Target, a GntR family transcriptional regulator from Actinomycetes: MLFRVDVAAAEPLADQIAAQVRGGIMRGELAAGERLPAARELADVLDVNLHTVLRAYARLRDEDLIELRRGRGAVVRGDADAARLRLAELAREFVREARRQGLGETEMLEIVREARP

Starting design, an 89-residue minibinder: MEYPIKVTANDEVVDGTARIDGDRLEIRFPDQEPVRRNLPALRRLLSNAPDNPGIRNVLEVEDRLYQFTAEEISARDGEVVARIVIVPR

A model of the two together, with the target as the first chain:
Amino acid sequence: MLFRVDVAAAEPLADQIAAQVRGGIMRGELAAGERLPAARELADVLDVNLHTVLRAYARLRDEDLIELRRGRGAVVRGDADAARLRLAELAREFVREARRQGLGETEMLEIVREARP
Amino acid sequence: MEYPIKVTANDEVVDGTARIDGDRLEIRFPDQEPVRRNLPALRRLLSNAPDNPGIRNVLEVEDRLYQFTAEEISARDGEVVARIVIVPR
Repeated sequence: MLFRVDVAAAEPLADQIAAQVRGGIMRGELAAGERLPAARELADVLDVNLHTVLRAYARLRDEDLIELRRGRGAVVRGDADAARLRLAELAREFVREARRQGLGETEMLEIVREARP
Repeated sequence: MEYPIKVTANDEVVDGTARIDGDRLEIRFPDQEPVRRNLPALRRLLSNAPDNPGIRNVLEVEDRLYQFTAEEISARDGEVVARIVIVPR
């Protein structure tokens, strides 16, 4: 995987790193069970603060995309599935559009139910 | 030794190989439609964005991290080959 940060961008570096890992899981660049680089090593090679990488990894853990394992570092969760991430992304787009149209939760659920084959 | 790599360009995963020879790295992306579609983006990624000094690129090959500077990038009939100098710490 290629890691890229722009220290001049407005987006916080931790968010940049987290977004790249999240995208890599979704696109299949990182597989379930695959280990992320050790946070200290990634921080050292990228020349960023260790706390920046740790914050990115903690965010990914809180999103249920990785596990933080003692002695083994960060590992992509076995249930971090590209198809599930794609479905979650589609659902967020659906909710965003439905809210723009003034739909409530009940109406959104009815639309999903009616889409059944 | 050749190792498989994956690189994302324009939100599309491109498969290639990395050959490590001392402090040099050769990256090869064979001819394929994702390579043809994303050639400018691949060139930009591999050139380490020389016109933006805030950009920092690190490539992971197997379980090792490499900071790099590209020396040569060639594209011929859809194949991209980059010769990269690994910057030691």

The site comprises the target's N-terminal strand (Met1 to Asp6) with Val7, the region around Arg27 and Glu29, and a largely helical patch running from Pro37 to Val48. The binder's fourth strand pairs with the target strand through backbone hydrogen bonds. All structures and binding outcomes here are predictions from modelled interfaces, not measurements. Each step makes swaps in the parent, the best binder so far.

Step 1 is Q67R, in the binder's fifth strand, where Gln67 only grazes target Val45. Predicted binding goes up, and the variant becomes the parent. Arg67 packs against Val45, as now does binder Arg89. Arginine's longer aliphatic stem probably covers this nonpolar side chain better.

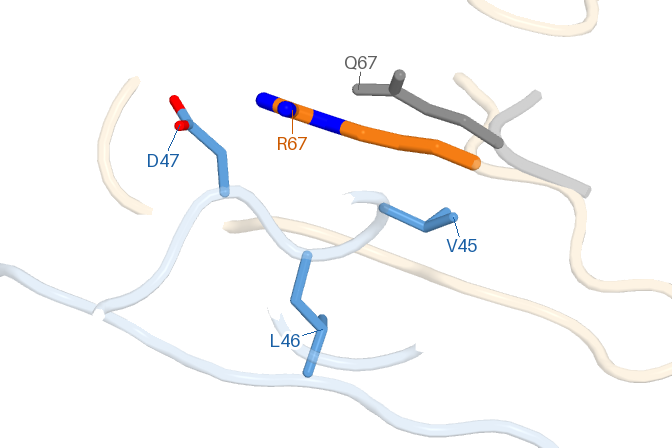
Q67R near target Val45, Leu46 and Asp47, with the old side chain gray, the new one orange and target residues blue. Each close-up shows one of several predicted models, with close polar atoms joined by dashes; only those that persist from model to model count as bonds in the text.

Step 2 combines N10G and L45Q. Binder loop residue Asn10 has no stable contact, while helical Leu45 packs on target Leu2 and makes a backbone hydrogen bond to Arg4. Against the parent, the predicted advantage goes to the variant, and both swaps are kept. Gly10 makes no stable contact and Gln45 only brushes Leu2 and Arg4. Binder Val13 gains target Glu29, but binder Asp11 loses its salt bridge to Arg27. These contacts do not clearly explain the gain.

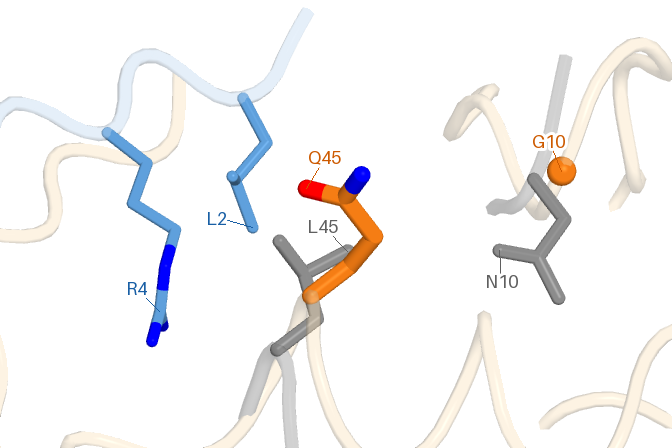
L45Q and N10G, with target Leu2 and Arg4.

Step 3 makes T8H, N52H and V58F. Binder Thr8 packs on target Arg27 and hydrogen-bonds to Glu29, Asn52 hydrogen-bonds to target Asp6, and Val58 pairs with target Phe3 while packing on Val45 and Leu46. The variant is predicted to bind far less strongly and is discarded. The complex cannot be modelled with confidence. Phenylalanine may crowd the space between the target's strand and helix, though either histidine could also contribute.

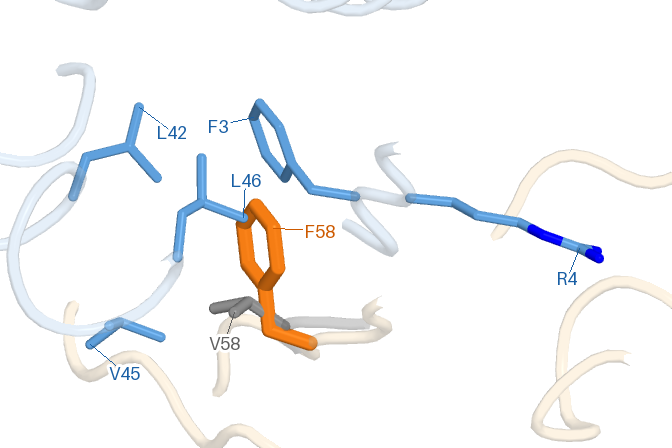
V58F, with target Phe3, Arg4, Leu42, Val45 and Leu46.

Step 4 pairs K6G with R67H. Binder Lys6 lightly touches target Met1 and Glu29, and Arg67 lies against target Val45. With these swaps, the complex is expected to form much less readily, so the parent stands. No reliable binding mode emerges. Glycine may loosen the binder's first strand, and histidine lacks arginine's reach.

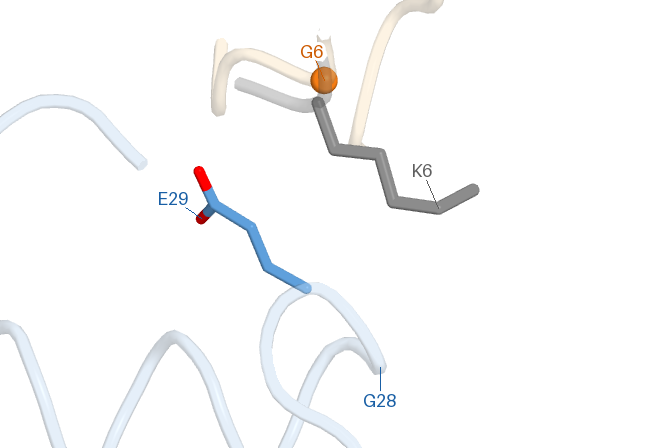
K6G, with target Gly28 and Glu29.

Step 5 is N57L, in the binder's pairing strand, where Asn57 hydrogen-bonds to target Arg4. Modelled binding gets better, and the swap is carried forward. Leu57 packs along Arg4, binder Glu60 reaches target Pro37, and binder Arg56 loses its packing on Val5. Covering the stem of Arg4 appears more useful than an exposed hydrogen bond, and leucine also suits a strand better than asparagine.

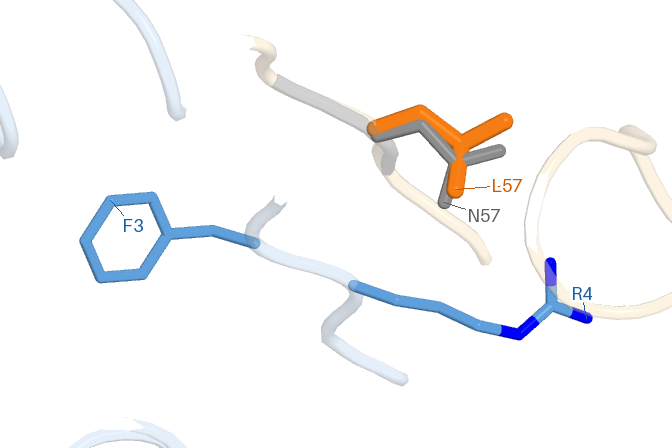
N57L, with target Phe3 and Arg4.

Step 6 introduces Q45T, A49V and V58A. Binder Gln45 now packs on target Leu2, Ala49 has no steady partner, and Val58 sits against target Val45 and Leu46. The variant's predicted affinity comes out behind, and it is dropped. Thr45 retains Leu2 and Val49 adds no contact. Ala58 keeps the strand pairing and Leu46 but loses Val45, plausibly leaving that patch underfilled. Binder Leu65 gains target Phe3, while binder Asn52 releases Asp6.

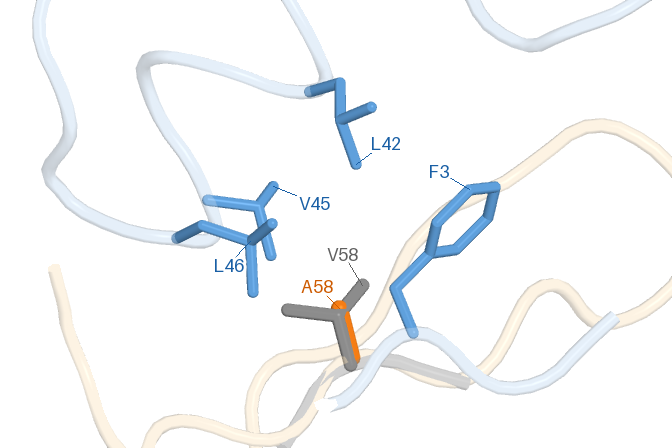
V58A, with target Phe3, Leu42, Val45 and Leu46.

Step 7 makes Q45A and N52L, replacing binder residues that respectively pack on target Leu2 and hydrogen-bond to target Asp6. Predicted binding goes down, and neither swap is kept. Ala45 only skims Leu2 and Arg4, while Leu52 loses the hydrogen bond and just reaches Arg4. Either loss could account for the decline.

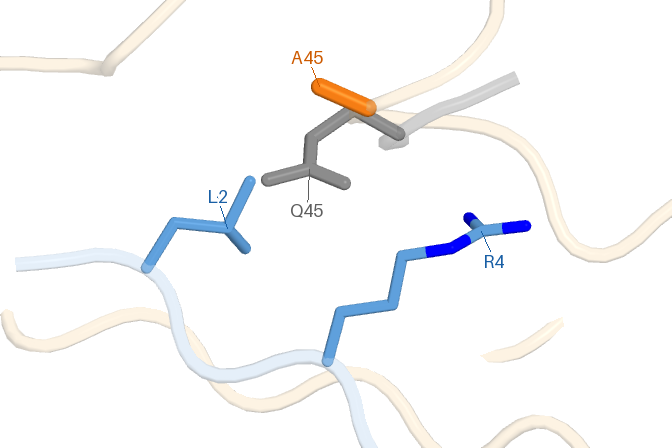
Q45A, with target Leu2 and Arg4.

Step 8 combines D11Y, Q45W, I55D and R89Y. Binder Asp11 grazes target Arg27, Gln45 rests on Leu2, Ile55 packs on Arg4 and Asp6, and Arg89 lies against Asp44. The computed comparison gives a large advantage to the parent, which stays. Tyr11 and Trp45 keep the old contacts, Tyr89 shifts to target Val45, and binder Lys6 loses Glu29. Asp55 trades its packing for a salt bridge to Arg4. A negative charge near target Asp6, on a residue poorly suited to strands, may be costly, although this swap is not isolated.

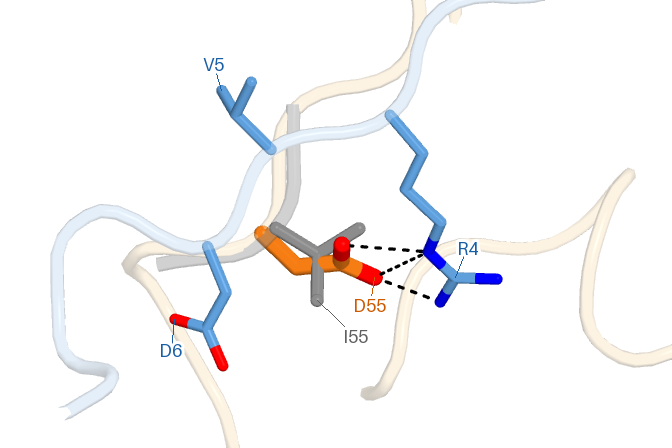
I55D, with target Arg4, Val5 and Asp6.

Step 9 makes A9V, D15E, L39Q and S47N. Of these binder positions, only loop residue Ser47 steadily contacts the target, through a backbone hydrogen bond to Arg4. The variant is predicted to bind more strongly, and all four swaps enter the parent. Asn47 keeps that bond and the others still make no stable contact. Binder Thr8 adds a backbone hydrogen bond to target Glu29, Asp11 regains its salt bridge to Arg27, and Glu60 packs on Met1. The benefit may be indirect, through better seating of the binder's first two strands.

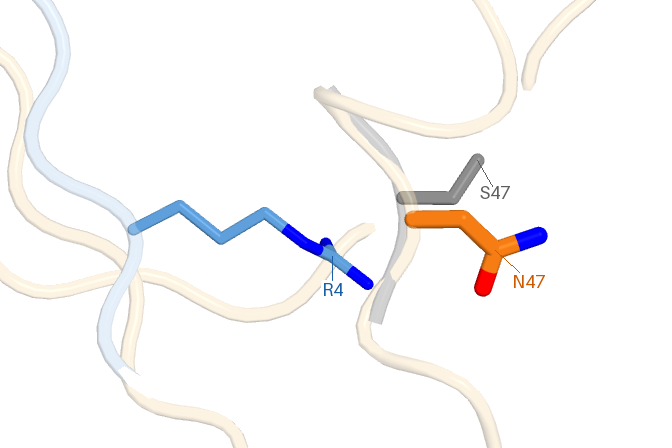
S47N, with target Arg4.

Step 10 brings K6R, L57F and V58I. Binder Lys6 packs on target Glu29, Leu57 on Arg4, and Val58 on Val45 and Leu46. After these swaps, the complex is predicted to form far less readily, and the parent is retained. The variant has no dependable modelled placement. All three side chains grow, and added bulk at neighbouring positions 57 and 58 may obstruct strand pairing.

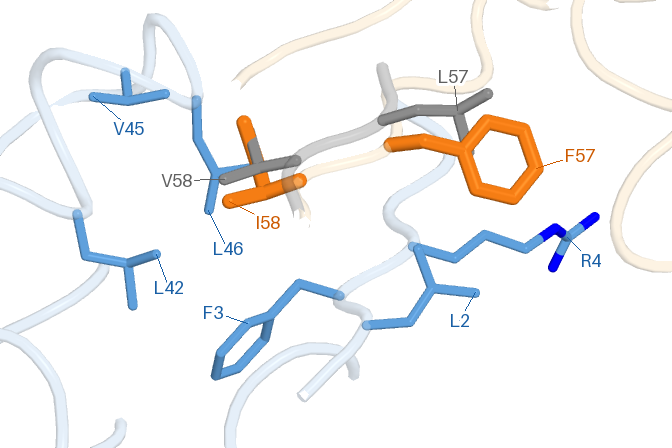
V58I and L57F, with target Leu2, Phe3, Arg4, Leu42, Val45 and Leu46.

Step 11 makes Q45M, R56Y, L57K and E60D. Binder Gln45 contacts target Leu2 and Arg4, Leu57 covers Arg4, and Glu60 pairs with and packs on Met1. Binder Arg56 pairs with target Val5, packs on Val7, Leu46 and Asp47, hydrogen-bonds to the backbone of the last two, and forms a salt bridge with Asp47. Modelled binding gets much worse, and the set is rejected. Tyr56 keeps the pairing and packs on Val5 and Val7, but loses Leu46 and Asp47. Met45 barely reaches Leu2, Asp60 keeps only its pairing, and Lys57 lays a positive charge against Arg4. Despite a new salt bridge from binder Asp63 to target Arg35, the lost arginine network is a likely contributor.

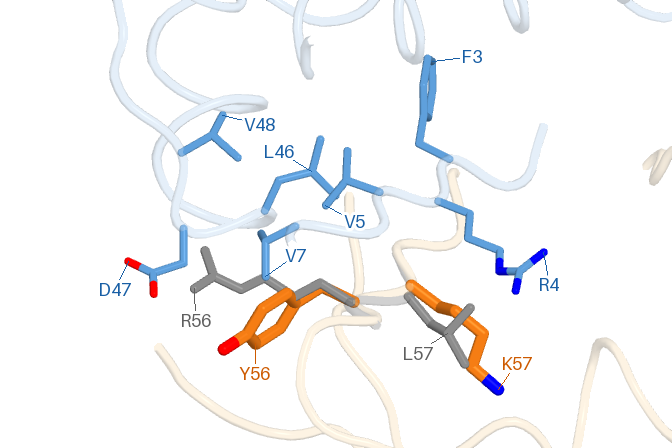
R56Y and L57K, with target Phe3, Arg4, Val5, Val7, Leu46, Asp47 and Val48.

Step 12 combines V7M, Q45E, R56L and L65Y. Binder Val7 and Gln45 pack on target Leu2, Arg56 holds Leu46 and Asp47, and Leu65 covers Pro37, Glu41, Leu42 and Val45. Expected affinity comes out far behind, leaving the parent unchanged. Met7 retains Leu2, Glu45 trades it for a salt bridge to Arg4, and Tyr65 adds target Phe3 and hydrogen bonds to target Glu41 and Tyr57. Leu56 keeps its strand pairing and some packing but cannot make arginine's polar side-chain contacts. That loss, together with lost contacts from binder Asp11, Asn52 and Leu59, may outweigh the additions.

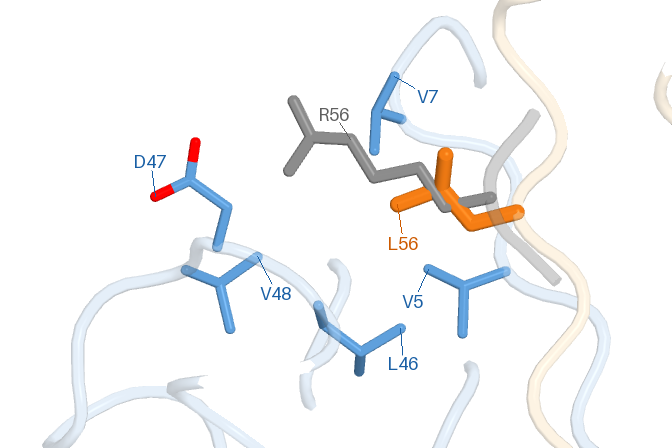
R56L, with target Val5, Val7, Leu46, Asp47 and Val48.

Step 13 makes A49G, R76E and I84A. Binder Ala49 brushes target Arg4, while Arg76 and Ile84 have no steady target contact. Predicted binding goes up, and all three are adopted. None of the new residues steadily touches the target. Binder Arg56 recovers its packing on Val5, while Asn52 loses Asp6 and Glu60 stops packing on Met1. The contacts leave this improvement unexplained.

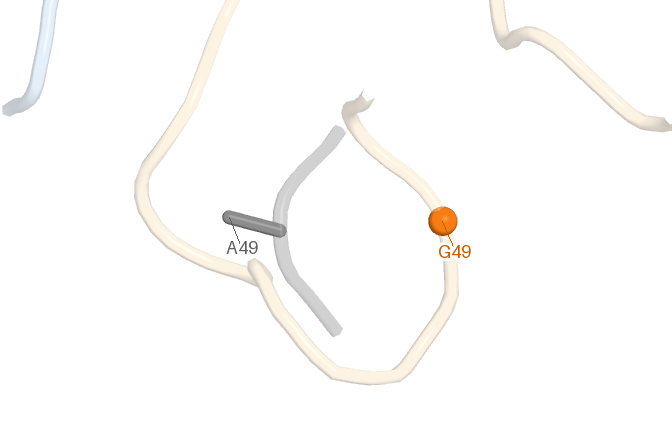
A49G, with the old binder laid onto the new pose and no target residue close enough to draw.

Step 14 is L59K, in the binder's pairing strand, where Leu59 packs on target Leu2. The predicted advantage lies with the parent, so leucine stays. Lys59 touches both Met1 and Leu2, but a flexible, charged side chain is probably a poorer partner for these nonpolar residues.

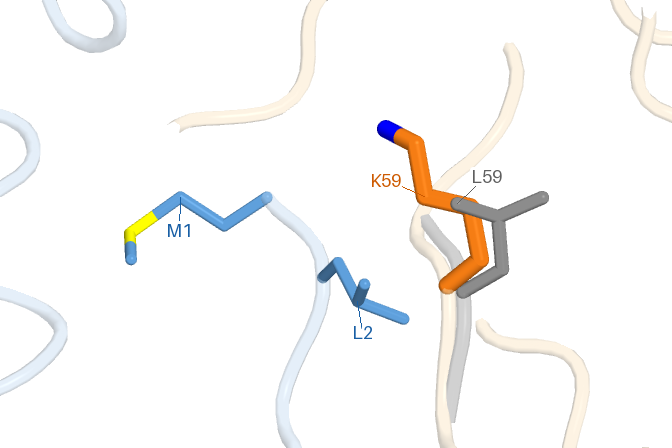
L59K, with target Met1 and Leu2.

Step 15 is L59E, replacing the same binder contact with target Leu2. The variant is expected to bind much less strongly and is set aside. Its position on the target is uncertain. Both charges are thus disfavored here, and glutamate may fare worse because it offers less hydrocarbon than lysine to cover Leu2.

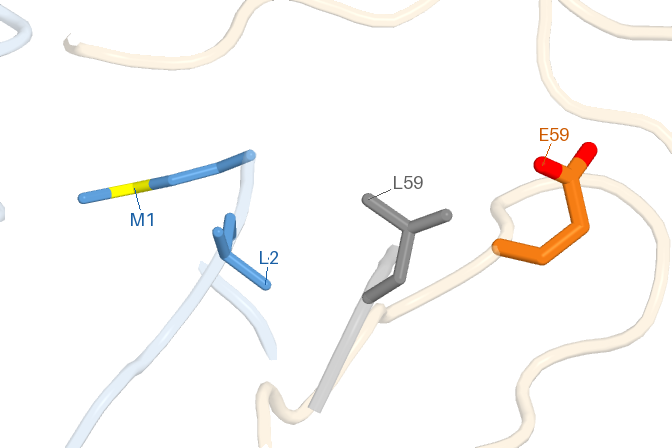
L59E laid onto the earlier design's pose, with target Met1 and Leu2.

Step 16 makes G10H, Q45N, R56Y and L59Y. Binder Gly10 now has a backbone hydrogen bond to target Arg27, Gln45 and Leu59 pack on Leu2, and Arg56 keeps its network around Asp47. With these swaps, the complex is expected to form much less readily, and none is kept. His10 loses the hydrogen bond, Asn45 loses Leu2, and binder Thr8 loses its backbone bond to Glu29, while Tyr59 spans Met1 and Leu2. Tyr56 again forfeits the polar contacts to Leu46 and Asp47, probably part of the cost.

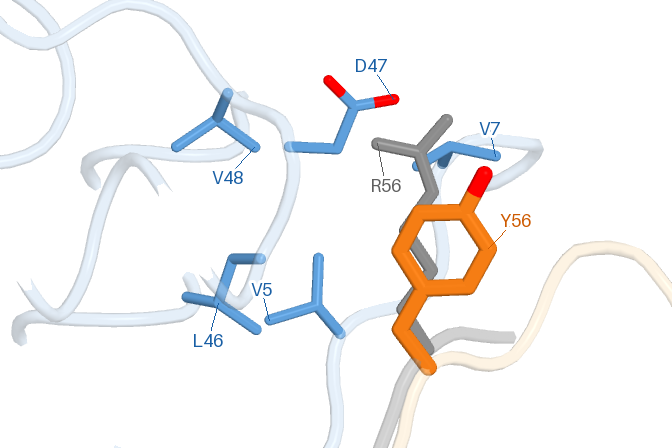
R56Y, with target Val5, Val7, Leu46, Asp47 and Val48.

The best design overall comes from step 13 and carries Q67R, N10G, L45Q, N57L, A9V, D15E, L39Q, S47N, A49G, R76E and I84A. It is predicted to bind far better than the starting design, with a confidently modelled interface.

Final design: MEYPIKVTVGDEVVEGTARIDGDRLEIRFPDQEPVRRNQPALRRQLNNGPDNPGIRLVLEVEDRLYRFTAEEISAEDGEVVARAVIVPR

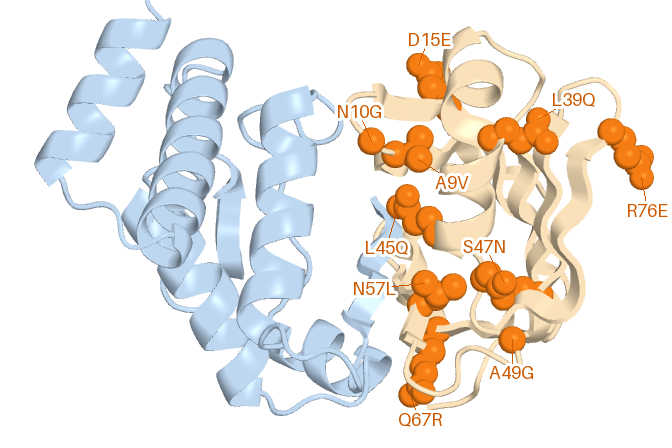
The final complex, with the target pale blue, the binder pale orange and side chains that differ from the start as orange spheres.

The predictions favor a binder whose residues 54 to 60 pair with the target's N-terminal strand. Single swaps support leucine at binder position 57 over target Arg4, leucine at 59 against Leu2, and arginine at 67 over Val45. Combined swaps suggest, less firmly, keeping binder Ile55 across target Arg4 and Asp6, Arg56 for Asp47 and the neighbouring backbone, and a valine-sized side chain at 58 against Val45 and Leu46. The final model also has binder Val7, Gln45 and Phe68 around target Leu2, Leu65 on the helical patch, and Thr8, Gly10 and Asp11 making polar contacts in the Arg27 and Glu29 region. The predictions disfavor either charge at binder position 59 and, with less certainty, aspartate at 55, loss of arginine at 56, and larger or smaller residues at 58.